User: A glutamate in a loop just past a helix sits at the center of this site, on an XRE-family helix-turn-helix transcriptional regulator from Bacillales.

Target: MRHWLIIARTEGEVSFTQEEIATKVNVKRQYYGMIEKGTRTPSVSLAKRIANILNFNWVIFFDSKGNNMLLSEADLHRKSEYKSDIS

Starting nanobody: QVQLVESGGGLVQAGDSLRLACAASGITFSRYSMGWFRQAPGKEREYIARIIPFDGRTYYADSVKGRYTISRDNAKNTAYLQMNSLKPEDTANYYCAAREPSPDRRDLYRFDYWGQGTQVTVSS

Co-folded model of the target and the binder:
Amino acid sequence: MRHWLIIARTEGEVSFTQEEIATKVNVKRQYYGMIEKGTRTPSVSLAKRIANILNFNWVIFFDSKGNNMLLSEADLHRKSEYKSDIS
Amino acid sequence: QVQLVESGGGLVQAGDSLRLACAASGITFSRYSMGWFRQAPGKEREYIARIIPFDGRTYYADSVKGRYTISRDNAKNTAYLQMNSLKPEDTANYYCAAREPSPDRRDLYRFDYWGQGTQVTVSS
Repeated sequence: MRHWLIIARTEGEVSFTQEEIATKVNVKRQYYGMIEKGTRTPSVSLAKRIANILNFNWVIFFDSKGNNMLLSEADLHRKSEYKSDIS
Repeated sequence: QVQLVESGGGLVQAGDSLRLACAASGITFSRYSMGWFRQAPGKEREYIARIIPFDGRTYYADSVKGRYTISRDNAKNTAYLQMNSLKPEDTANYYCAAREPSPDRRDLYRFDYWGQGTQVTVSS
């Protein structure tokens, strides 16, 4: 279950249904649902389209550590914060 | 049982800063969106700010943008509201709120759990 994706869809700047996102990225709602459940991994092209609509960094789809997310290019150094003791 | 307890309110002068805290219990805090609202006497409750759980993105009402900063500390189960350049019109009871995660599209300003409020009074 990609909880971060569910939050990005439902609680971002606007709130979308699965159907609305699926339509915008030209996939079936059920296929988008499998992406949210984590049973399917989107292509890089599809990941970029989803991320553009929901305003996050598409690279998070491919972070196999299953922990924190990249928010934007400005937040790439924040991801490395979890690997270093800078606080 | 979910509880949200606000603290940090008080009487301050115009131009001052104040930091509110909201201690949460009874939820998996790191999965909840947190928000702040305020209500002045005789007025409807006003949305101020919210912070979402996974990436920490923040959203603000125009009335406070640039002056207020919402933040969270998941290790302490606490949300914060930093209020700078306070004005007499910011005088209100300030409420913390928590929003349960849901897969459904929802009204972005609807929150499920509420604190009792903390009073902020800004004198001129």

How should I read the comparisons?

Reply: Structures and binding changes alike are computed, not measured. Each round mutates the incumbent, the best binder so far, and numbering is sequential along each chain.

User: In CDR3, E100 grazes target E11, while R105 lies against target S15, F16 and T17 and salt-bridges E20. What would you expect from E100G with R105Y?

Reply: Expect much weaker binding, with no reliable pose. Tyrosine cannot keep the salt bridge and glycine may loosen the loop, but their effects are inseparable here.

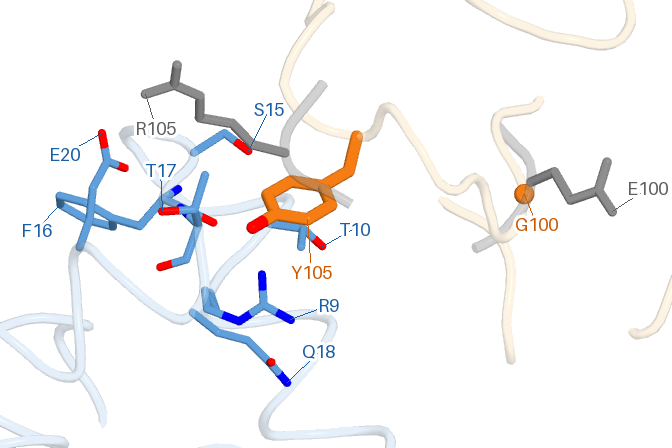
R105Y and E100G near target S15, F16, T17 and E20, with old side chains gray, new ones orange and target residues blue. Each close-up shows one of several predicted models, with close polar atoms joined by dashes; the text follows the consensus of the predictions, so the two can differ.

User: Does R105N alone improve binding?

Reply: No, predicted binding declines. The pose shifts, and asparagine only brushes target T10, although binder R106 picks up target E20. Arginine's reach and charge probably both matter.

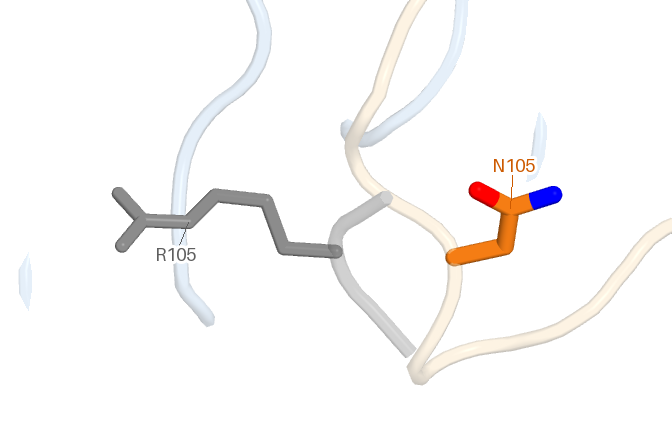
R105N, with no target residue close enough to draw.

User: CDR3's P101 lightly touches target I7 and E11. Is P101M a gain or a loss?

Reply: Seemingly a large loss, with no dependable pose predicted. Proline's rigidity may hold the loop in shape.

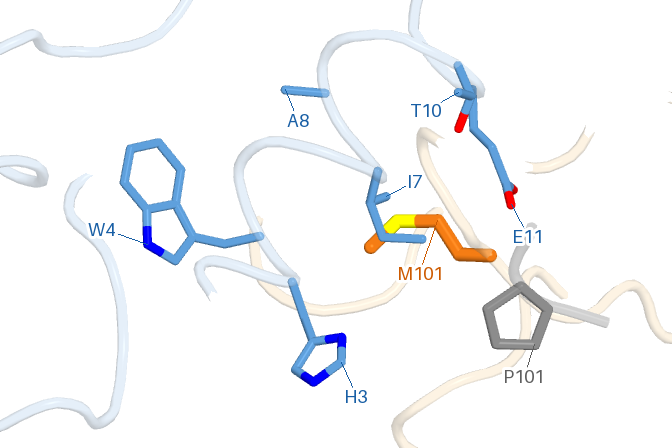
P101M near target I7, T10 and E11.

User: CDR2's R57 hydrogen-bonds to the backbone of target L54 and N55. What is the expected effect of R57F?

Reply: It is expected to diminish binding sharply, and no convincing pose emerges. Phenylalanine's side chain cannot donate hydrogen bonds, a plausible cause.

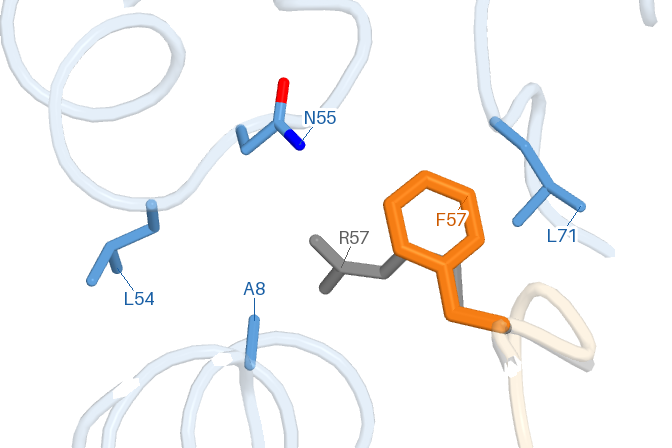
R57F near target L54 and N55.

User: Neither R31 in CDR1 nor D55 in CDR2 steadily contacts the target. What does R31S with D55V do to affinity?

Reply: It raises predicted affinity, and both carry forward. S31 makes no steady contact, V55 grazes target I60, and binder R57 settles against target N55 while losing its bond to L54. Removing a charge near hydrophobic surface may help, though neither mutation is isolated.

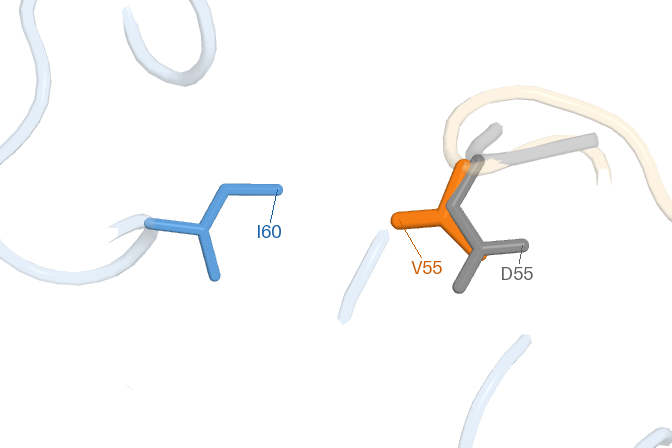
D55V beside target I60.

User: From those contacts, what would you expect of V55F with R57H?

Reply: Expect stronger binding, so this becomes the incumbent. F55 nestles against target W4, F56 and I60, and H57 keeps the backbone bond to target N55, though binder R106 loses its salt bridge to target E11. The ring likely fills a hydrophobic patch, but the credit belongs to the pair.

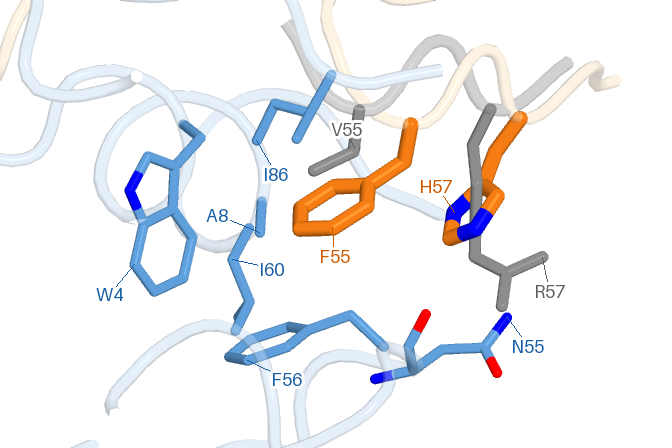
V55F and R57H near target W4, N55, F56 and I60.

User: CDR1's S30 has no steady target contact. Does S30R improve binding?

Reply: No, predicted binding is on a par, and the incumbent stays. The pose shifts and arginine lands near target R78, a like charge offering no attraction.

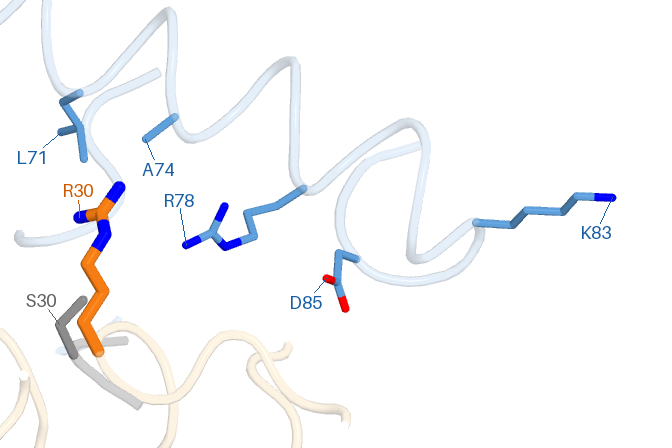
S30R near target A74 and R78.

User: S31 now brushes target I7. CDR2's Y59 rests on target G12 and E13, hydrogen-bonding to the E13 backbone. Is S31T with Y59A a gain or a loss?

Reply: Seemingly a large loss in the predictions. T31 skims target H3 and I7, and A59 hardly reaches E13. The pose shifts, pulling binder R105 off target S15 and F16. Losing tyrosine's ring and hydroxyl is the likelier cause.

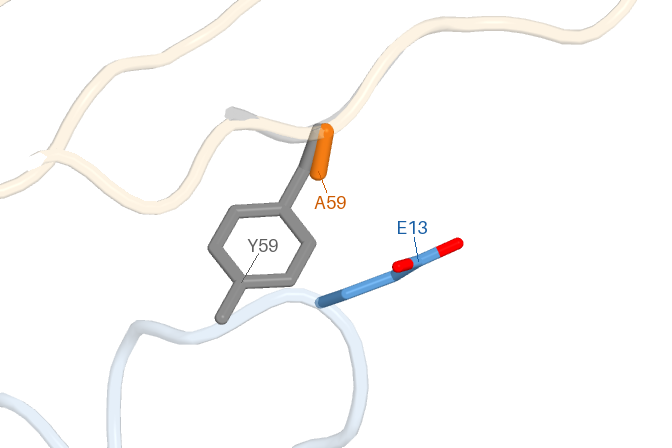
Y59A beside target E13.

User: CDR3's R99 presses against target E11 and salt-bridges it. What is the expected effect of R99H?

Reply: It is expected to enhance binding, and it is kept. Histidine stays against target E11 without the salt bridge. In a shifted pose, binder F54 trades target H3 and I7 for I60, while binder F55 and P101 settle onto target I7. The shorter side chain may allow a better overall fit.

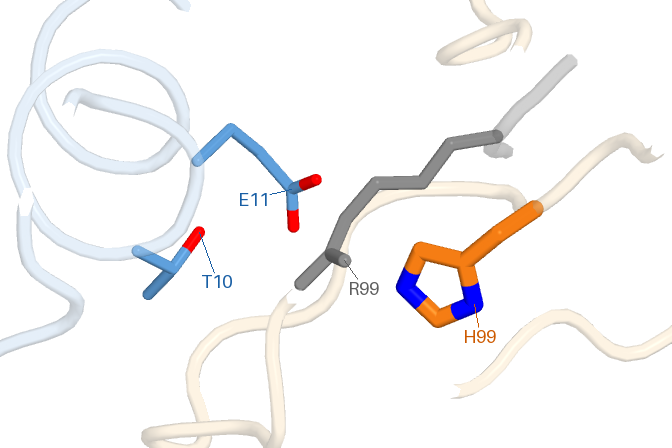
R99H beside target T10 and E11.

User: CDR2's P53 sits against target I7. CDR3's R106 again salt-bridges target E11, and its backbone bonds to target S15. What does P53Q with R106K do to affinity?

Reply: It greatly lowers predicted affinity. Q53 still meets target I7, but K106 merely grazes target S15 and T17, and the shifted pose breaks binder Y59's hydrogen bond. Positive charge alone may not replace arginine, though losing proline could contribute.

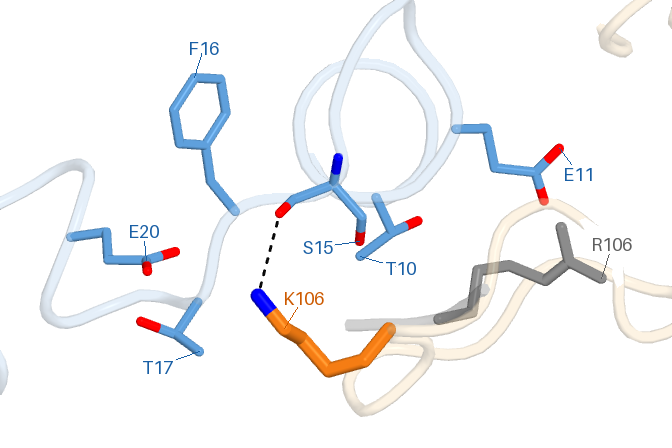
R106K near target E11, S15 and T17.

User: Neither S30 nor CDR3's Y109 steadily touches the target. What would you expect from S30R with Y109R?

Reply: Expect roughly unchanged binding. Neither arginine finds a lasting partner, and neither is kept.

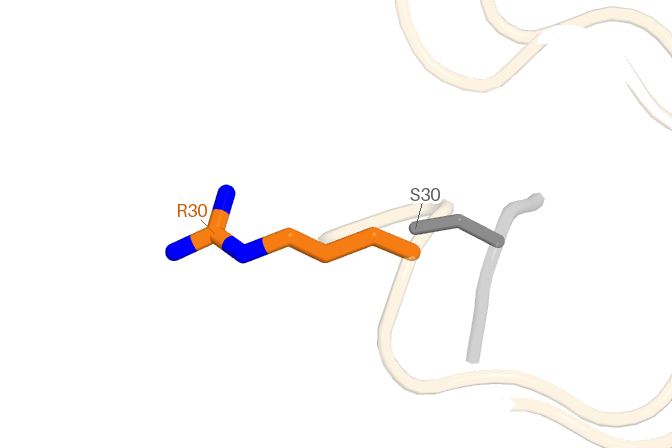
S30R, with no target residue within drawing range.

User: S31 currently lacks steady contact, and CDR3's S102 brushes target I6 and T10. Does S31R with S102I improve binding?

Reply: No, modelled binding is on a par, so the incumbent stands. R31 stays unengaged and I102 only brushes the same residues, apparently burying little extra surface.

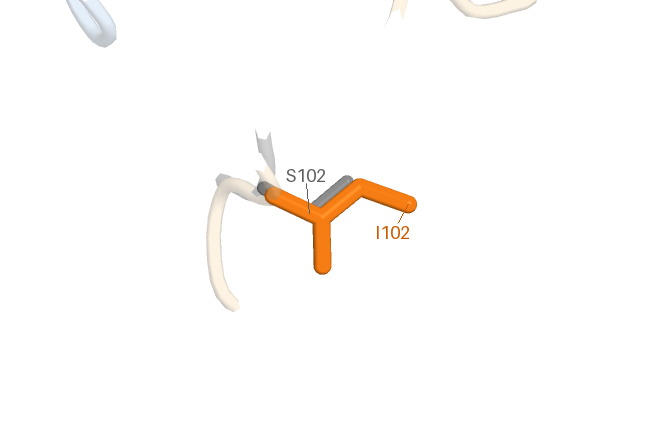
S102I, with no target residue near enough to show.

User: With S30 still unengaged, is S30R alone a gain or a loss on this incumbent?

Reply: Seemingly neither; the prediction is a wash. Arginine skims target E73 without forming a salt bridge, and is not retained.

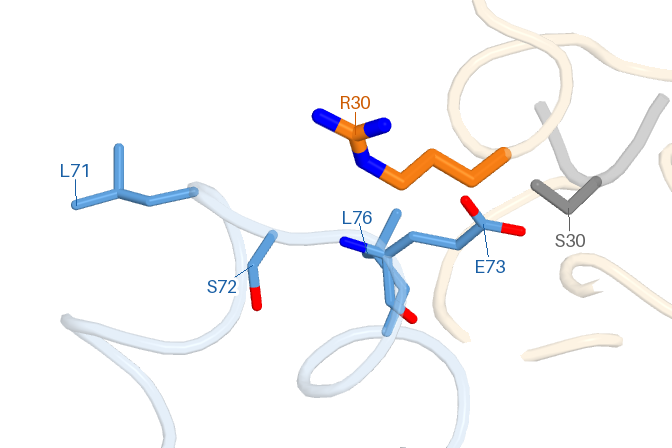
S30R near target S72, E73 and L76.

User: P53 contacts target I7, and Y59 holds target G12 and E13. What is the expected effect of P53T with Y59F?

Reply: It is expected to diminish binding. The pose shifts and T53 leaves target I7, while F59 keeps the ring contacts but lacks the hydroxyl that bonds to E13. Either loss could be responsible.

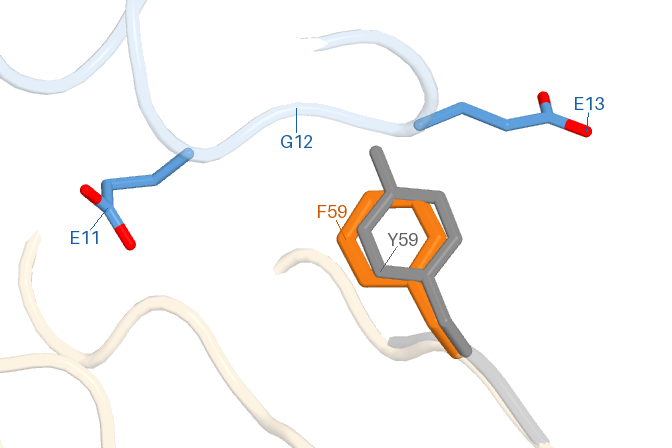
Y59F beside target E11, G12 and E13.

User: CDR1's S33 hydrogen-bonds to target E11, and CDR2's F54 lies against target W4, I60 and L76. What does S33Y with F54Q do to affinity?

Reply: It lowers predicted affinity steeply, leaving no trustworthy pose. Tyrosine may crowd the glutamate, and polar glutamine is probably a poor match for the hydrophobic patch.

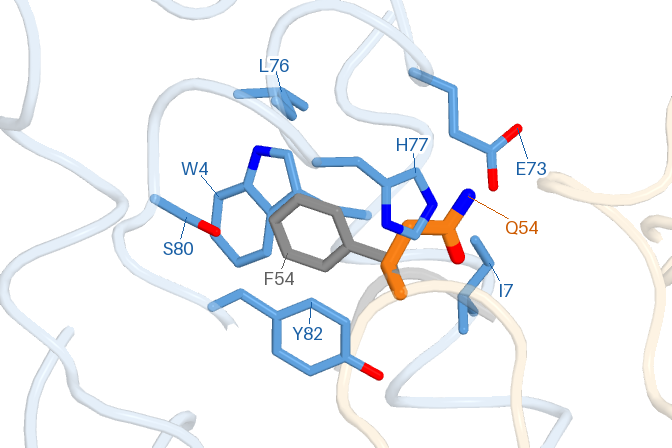
F54Q near target W4, I7 and L76.

User: CDR2's I52 leans on target E11. What would you expect from I52R?

Reply: Expect far weaker binding, with no reliable pose. Despite its complementary charge, arginine may be too long for a spot already ringed by binder side chains.

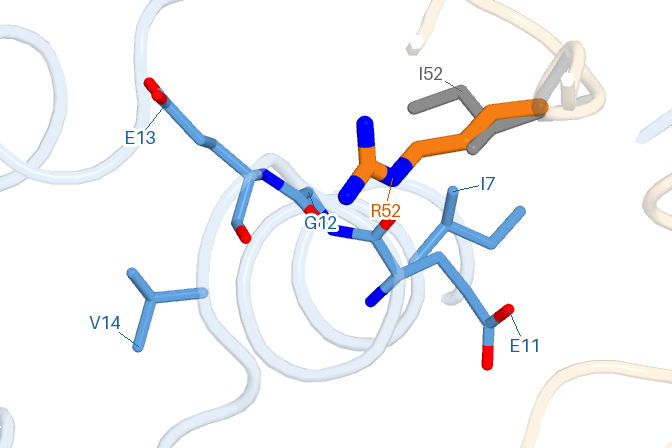
I52R near target I7, E11 and G12.

User: Which design comes out best, and what does this target want?

Reply: The incumbent from round nine carries R31S, D55F, R57H and R99H. It is predicted to bind far better than the start, with a confidently modelled interface.

Final nanobody: QVQLVESGGGLVQAGDSLRLACAASGITFSSYSMGWFRQAPGKEREYIARIIPFFGHTYYADSVKGRYTISRDNAKNTAYLQMNSLKPEDTANYYCAAHEPSPDRRDLYRFDYWGQGTQVTVSS

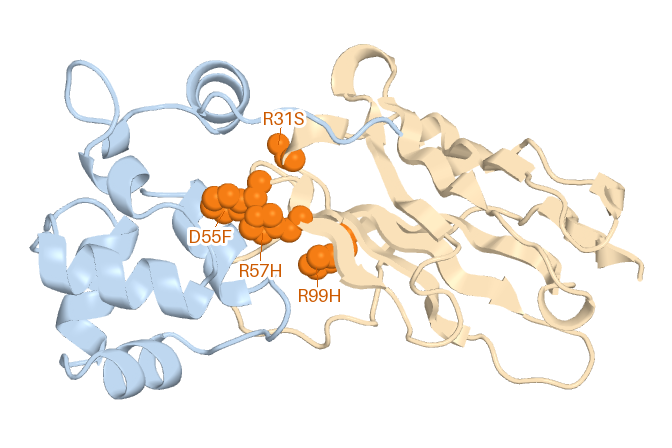
The final complex, target pale blue and binder pale orange, with side chains that differ from the start as orange spheres.

The predictions favor a close fit around target E11: a small hydrogen-bonding S33, compact I52, histidine over arginine at 99, and a salt bridge from R106. Along the adjoining target loop, binder R50 bonds to the E11 and G12 backbone, Y59 bonds to the E13 backbone, and L108 covers V14 and S15. Binder R105 supplies the long, positive side chain that reaches target E20.

The hydrophobic patch of target W4, I7, F56, I60 and L76 appears to suit aromatic rings at binder 54 and 55, with a polar-capable residue such as H57 beside target N55. Binder prolines 53 and 101 rest on target I7.

The predictions argue against replacing those prolines, R105 or Y59, against phenylalanine at 57, and against bulk at 33 or 52, though several of these warnings rest on paired mutations. The changes tried at binder 30, 102 and 109 offer no predicted benefit.